Mutating a minibinder against Evasin-4

The target was Evasin-4 from Rhipicephalus sanguineus: EVPQMTSSSAPDLEEEDDYTAYAPLTCYFTNSTLGLLAPPNCSVLCNSTTTWFNETSPNNASCLLTVDFLTQDAILQENQPYNCSVGHCDNGTCAGPPRHAQCW

The starting binder, 71 residues long, was: QSEMDKLLKEFVMDTMEEFEKAGGSEEQLKELTSYLIFLRSSLRQAKKKQRREMLELMKEMILPFIIKAAQ

The two are predicted to dock like this:
Amino acid sequence: EVPQMTSSSAPDLEEEDDYTAYAPLTCYFTNSTLGLLAPPNCSVLCNSTTTWFNETSPNNASCLLTVDFLTQDAILQENQPYNCSVGHCDNGTCAGPPRHAQCW
Amino acid sequence: QSEMDKLLKEFVMDTMEEFEKAGGSEEQLKELTSYLIFLRSSLRQAKKKQRREMLELMKEMILPFIIKAAQ
């Protein structure tokens, strides 16, 4: 497989002759006009091959602080950007001050 | 539409129902909603082969919000 995927991936992983060392790593973030956002609890869900795990975002990483809506109908809106507030991770918690962004 | 959209709708509806039964506050609802949006984005980004596994994990990942609401 190719070396490290860079857009939303963990830091540069090993590039060794052991093929198992090339297993792809995928981590999940929210897209925004201010960049990729960690979740509100700063615990990023990742997958390596068949293993799922959570990884704590480093301090000062951008994170999803709040969204404008509280209903299941709004949560289920498809393919539409939404207003969101961006914070920073501080010891595993997304904290302000808020910055406004568009998320998708 | 896709089967993923149907499964996501069921997951969100079930989660909100459990949250309501637990008696969660408005502030706790804001936290849950933000987390559900993150989970929705993650599920949509995942490969089709992995979506079912991710959904099962998501059911466990929301449990702390339900437990906190019930306190």
């Amino acid at each position: 497989e190719v070396p490290q995927m860079t857009s939303s991936s963990a830091p540069d992983l090993e590039e060794e002759d052991d093929y198992t060392a090339y297993a792809p790593l995928t981590c999940y973030f929210t897209n925004s006009t201010l960049g990729l956002l960690a979740p509100p609890n700063c615990s990023v869900l990742c997958n390596s091959t068949t293993t799922w795990f959570n990884e704590t975002s480093p301090n000062n990483a951008s994170c999803l602080l709040t969204v404008d809506f509280l209903t299941q109908d709004a949560i289920l809106q498809e393919n539409q950007p939404y207003n969101c507030s961006v914070g920073h991770c501080d010891n595993g918690t997304c904290a302000g001050p808020p910055r406004h962004a568009q998320c998708w | 539409q896709s089967e993923m959209d149907k499964l996501l709708k069921e997951f969100v509806m079930d989660t909100m129902e459990e949250f309501e039964k637990a008696g969660g506050s408005e502030e706790q609802l804001k936290e849950l909603t933000s987390y559900l949006i993150f989970l929705r984005s993650s599920l949509r980004q995942a490969k089709k082969k992995q979506r079912r596994e991710m959904l099962e994990l998501m059911k466990e990942m929301i449990l702390p919000f339900i437990i906190k609401a019930a306190q």

All structures and binding outcomes here are computational predictions, and none has been measured.

The first mutant was S41Y/S42Y/A46M. Binder S41 grazed target Y82 and W104, while binder S42 and A46 rested against target Y28. Predicted affinity fell sharply. The mutant could not be placed reliably on the target; three larger side chains so close together may have overfilled the space.

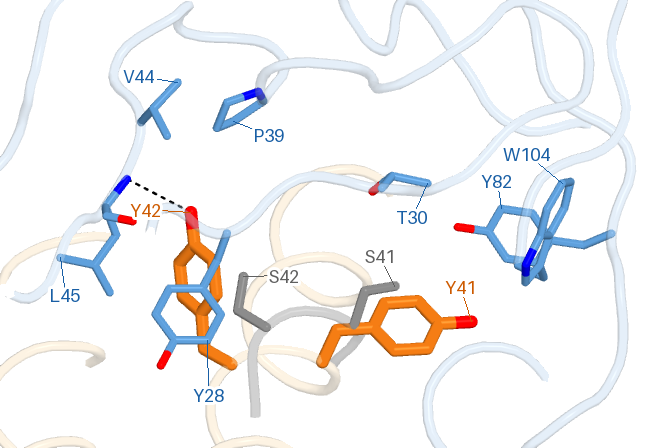
S41Y and S42Y near target Y28, Y82 and W104, with old side chains gray, new ones orange and target residues blue. Here and below, any dashes link polar atoms that lie close in one sampled model; the text goes by what most predictions agree on, which may be fewer bonds.

K9L/S34F/L36W changed binder residues that touched target L76, P40 and I75, respectively. This mutant was much less likely to bind, by the model. Again no dependable binding mode emerged, so crowding by the new rings is only a guess.

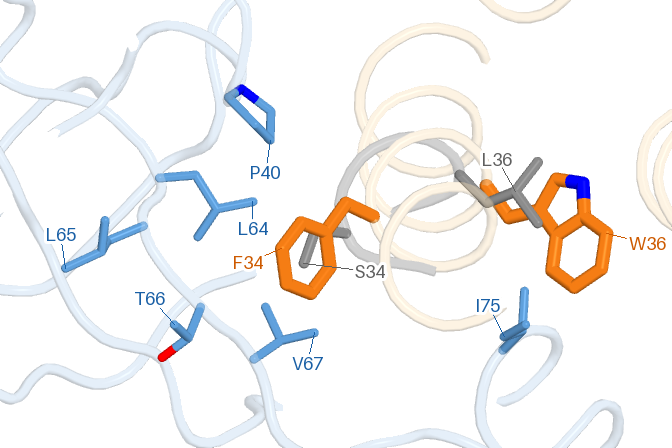
S34F and L36W beside target P40, L64, V67 and I75.

T33I/I37M altered the binder's second helix, where T33 met target I75 and I37 met target V67, I75 and Y82. The modelled interface improved greatly, and this became the working design. Binder I33 reached target V67, F69, L70, T71 and I75, while M37 lay against target F69, I75 and Y82. Binder S41 also gained a hydrogen bond to the backbone of target F29. Together, a greasier side chain and a more flexible one probably fitted this nonpolar patch better.

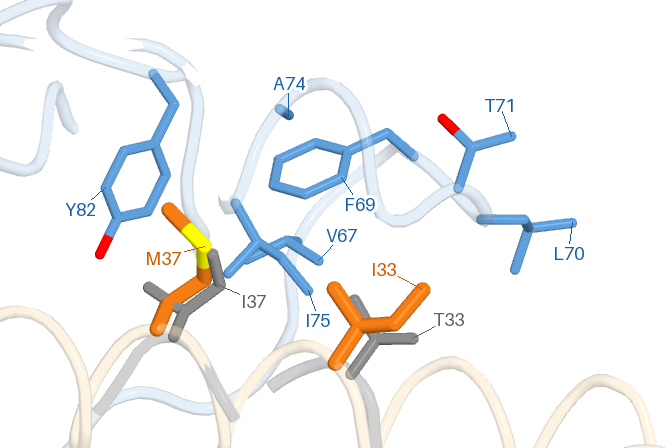
T33I and I37M among target V67, F69, L70, I75 and Y82.

In Y35I/R44K, the outgoing tyrosine had covered target P39, P40 and N41, and the arginine had formed a salt bridge with target E78. The pair was predicted to be very damaging. Binder I35 retained only target P40, and K44, though still positive, hardly reached E78. Either loss could have been responsible.

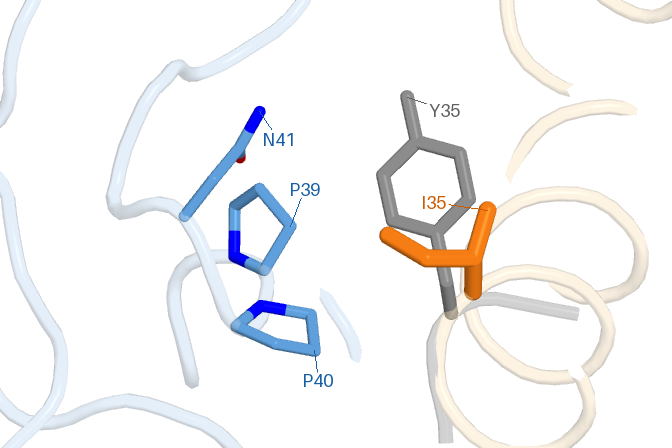
Y35I beside target P39, P40 and N41.

Y35I/R44K/Q45K repeated those swaps and also replaced binder Q45, which touched target Y28 and hydrogen-bonded to the backbone of target F29. Predicted affinity was far below the working design's. K45 preserved both interactions, but the tyrosine's broad contact and the salt bridge were still missing, suggesting the same underlying problem.

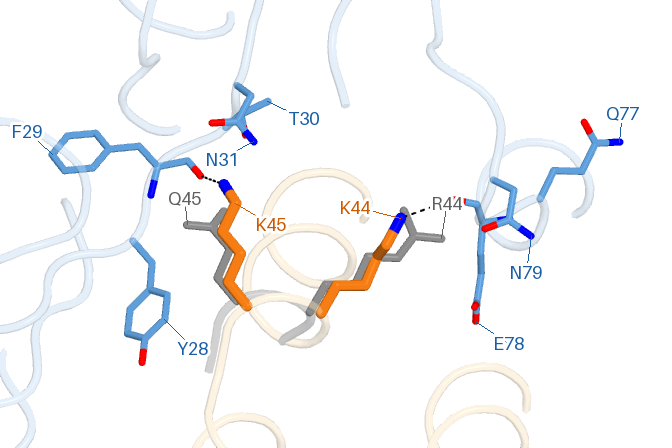
R44K and Q45K near target Y28, F29 and E78.

D5M/S42A removed an aspartate close to the like-charged target E78 and trimmed the serine against target Y28. The modelled interface deteriorated markedly. Binder M5 settled against target L76 and E78, and the first helix gained other contacts, but binder E26, L29 and K30 all left target L70. The binder may have shifted at a cost exceeding any relief from repulsion.

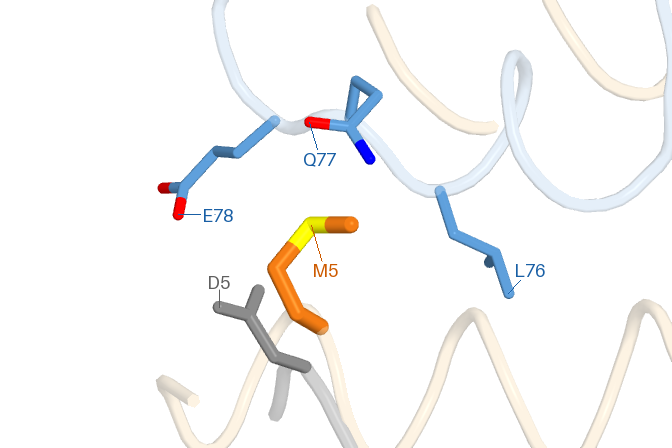
D5M next to target L76, Q77 and E78.

Q1P/S34T changed the binder's first residue, which had no stable partner, and S34, which touched target L64 and hydrogen-bonded to the backbone of target V67. Predicted affinity was essentially unchanged, and the mutant was not kept. Threonine preserved the bond and added target P40 and T66, gains perhaps offset as binder Y35 lost target P39 and N41.

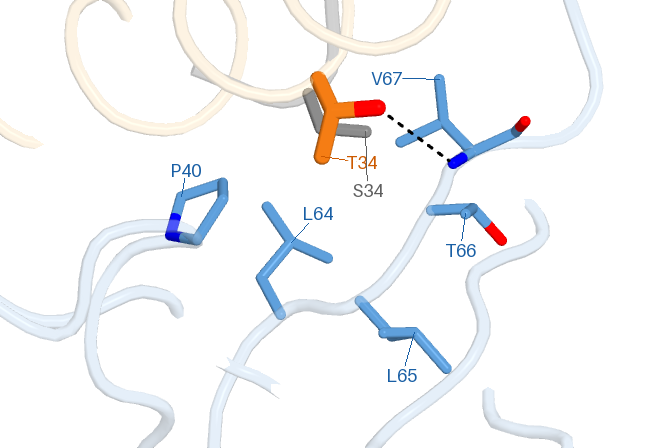
S34T among target P40, L64, T66 and V67.

Next came R40M/S42M/M54V. Binder R40 had hydrogen-bonded to the target backbone at A74, I75 and Q77, S42 had touched target Y28, and M54 had spanned target Y28, L45 and W52. The swaps were predicted to be tolerated, without benefit, so the working design stood. M40 lay against target I75 and L76, M42 reached target Y28 and L45, and V54 kept only W52. New nonpolar contacts plausibly compensated for what was lost.

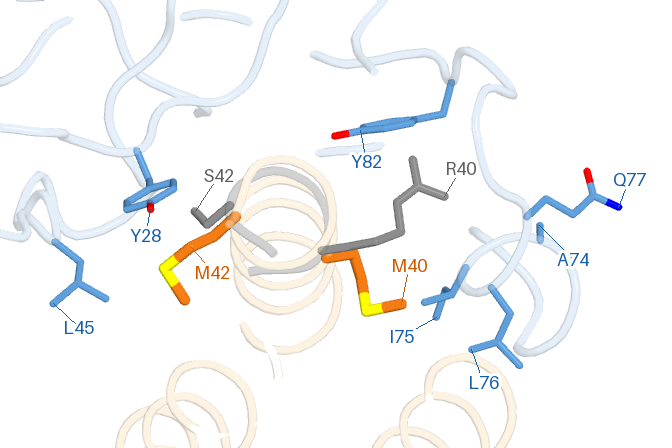
R40M and S42M with target Y28, L45, I75 and L76.

Q1H/S34V/A46L replaced the binder's free terminal residue, the serine at target L64 and V67, and the alanine against target Y28. It was expected to be a much weaker binder. Binder L46 added target W52 and H1 brushed target E78 and N79, but V34 lacked the hydroxyl for the backbone bond, and several contacts with target L70 disappeared. The preceding mutant had shed those L70 contacts harmlessly, so they are unlikely to be the whole explanation.

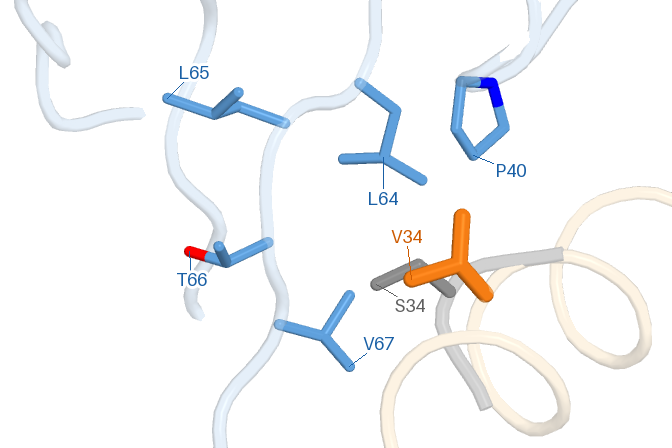
S34V beside target P40, L64 and V67.

R40M/R44N/Q45W replaced three polar binder residues: R40 bonded to the target backbone around I75, R44 paired with target E78, and Q45 bonded to the backbone of target F29. Predicted affinity dropped steeply. M40 touched target I75 and W45 touched target Y28 and N31, while N44 scarcely reached E78. Since R40M had been tolerated in other company, the damage probably came from the other swaps or from losing all three polar links at once.

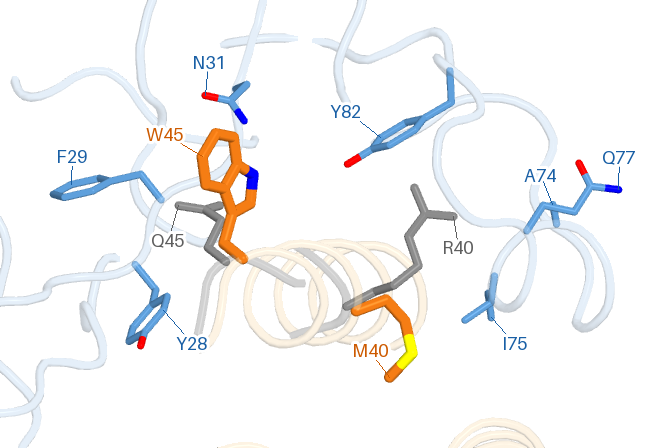
R40M and Q45W near target Y28, F29, N31 and I75.

S34T/L43Y/L57V revisited the serine at target L64 and V67, along with binder L43, which had no consistent target contact, and L57, which leaned on target W52. Predicted affinity rose, and all three swaps entered the working design. T34 contacted target P40, L64 and T66, now without the backbone bond; Y43 stayed off the interface, and V57 still met W52. S34T had earlier been neutral alongside Q1P, and the contacts do not clearly explain this gain.

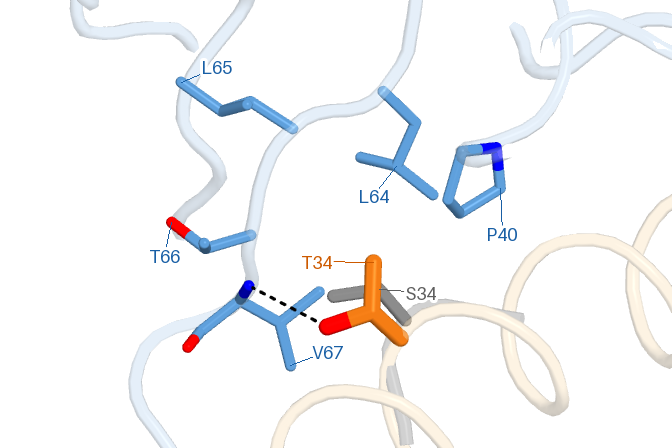
S34T with target P40, L64 and T66.

In F38Y/Q50D, the original phenylalanine touched target P39 and the glutamine hydrogen-bonded to target N47. The pair was predicted to be advantageous and was carried forward. Binder Y38 hydrogen-bonded to the backbones of target Y28 and L45 and nestled among those residues, F29 and P39. Binder D50 gave up N47 and lay against target W52. The added hydroxyl likely anchored the ring by satisfying backbone polar groups, although neither swap was tried alone.

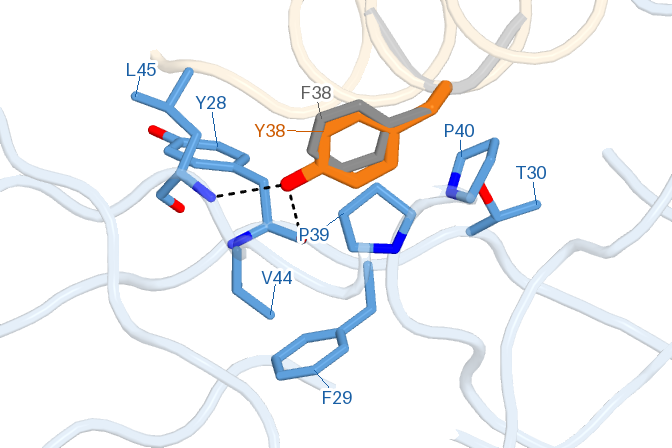
F38Y among target Y28, F29, P39 and L45.

V12Y/M54V changed a first-helix valine against target I75 and L76 and the methionine spanning target Y28, L45 and W52. The modelled interface deteriorated. Binder Y12 traded target L76 for Q72, V54 held only W52, and binder K30 and I33 lost target L70. M54V had been tolerated when binder M42 covered Y28 and L45, so missing that cover may have mattered, as may the new ring.

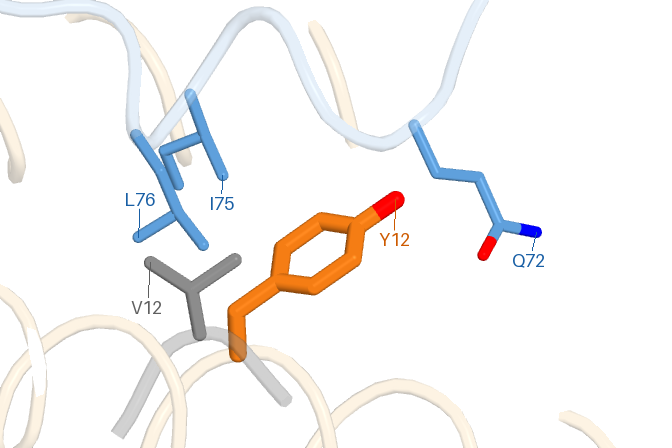
V12Y beside target Q72, I75 and L76.

V12W/I33H replaced the same valine and the isoleucine contacting target F69, L70, T71 and I75. The mutant was about as likely to bind, by the model, and was not adopted. W12 kept only target I75 and H33 only target L70. New contacts from binder K9, M13 and R40 to target I75, Q72 and A74, respectively, may have made up the difference.

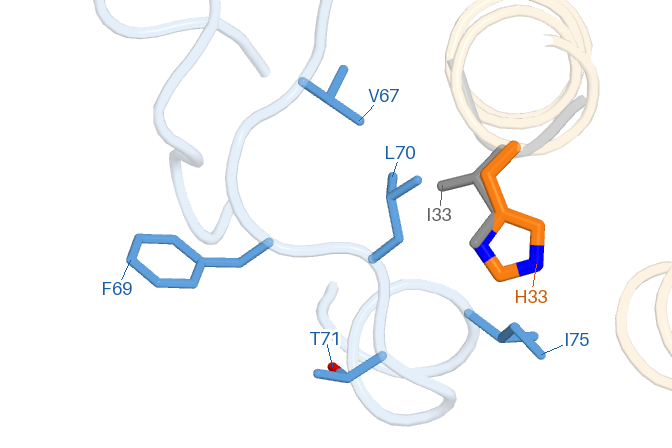
I33H near target F69, L70, T71 and I75.

The best design carried T33I/S34T/I37M/F38Y/L43Y/Q50D/L57V and was expected to be a far stronger binder than the starting one, with a confidently modelled interface. Its sequence was: QSEMDKLLKEFVMDTMEEFEKAGGSEEQLKELITYLMYLRSSYRQAKKKDRREMLEVMKEMILPFIIKAAQ

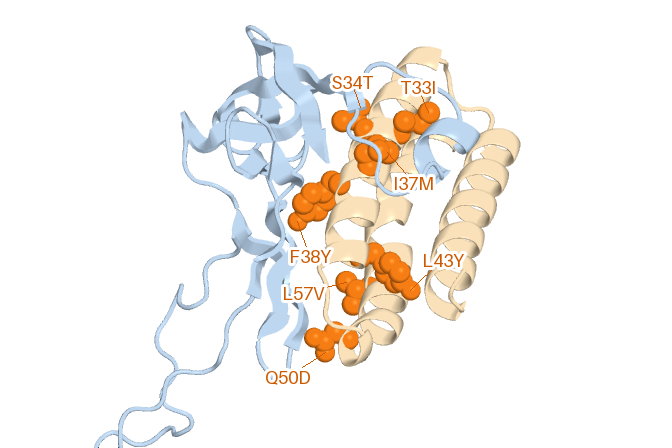
The final complex, with the target pale blue, the binder pale orange and side chains changed from the start as orange spheres.

The predictions favored a binder whose second helix carried most of the interface. Binder I33 and M37 suited the nonpolar patch around target F69, I75 and Y82, although histidine at 33 was tolerated alongside W12. Binder position 38 suited a tyrosine able to both pack and bond to the target backbone, and position 34 a small hydroxyl-bearing residue. Binder R40 and Q45 supplied further backbone bonds, while on the flanks V12 covered target I75 and L76, and M54 covered target Y28, L45 and W52.

The predictions disfavored mutants that replaced binder Y35 and R44 together, exchanged R40, R44 and Q45 at once, or put aromatic bulk at 34 and 36 or at 41 and 42. Both mutants enlarging A46 also fared badly, as did D5M/S42A and, less severely, V12Y/M54V. Because every mutant combined swaps, these preferences are firmer for the combinations than for any single residue.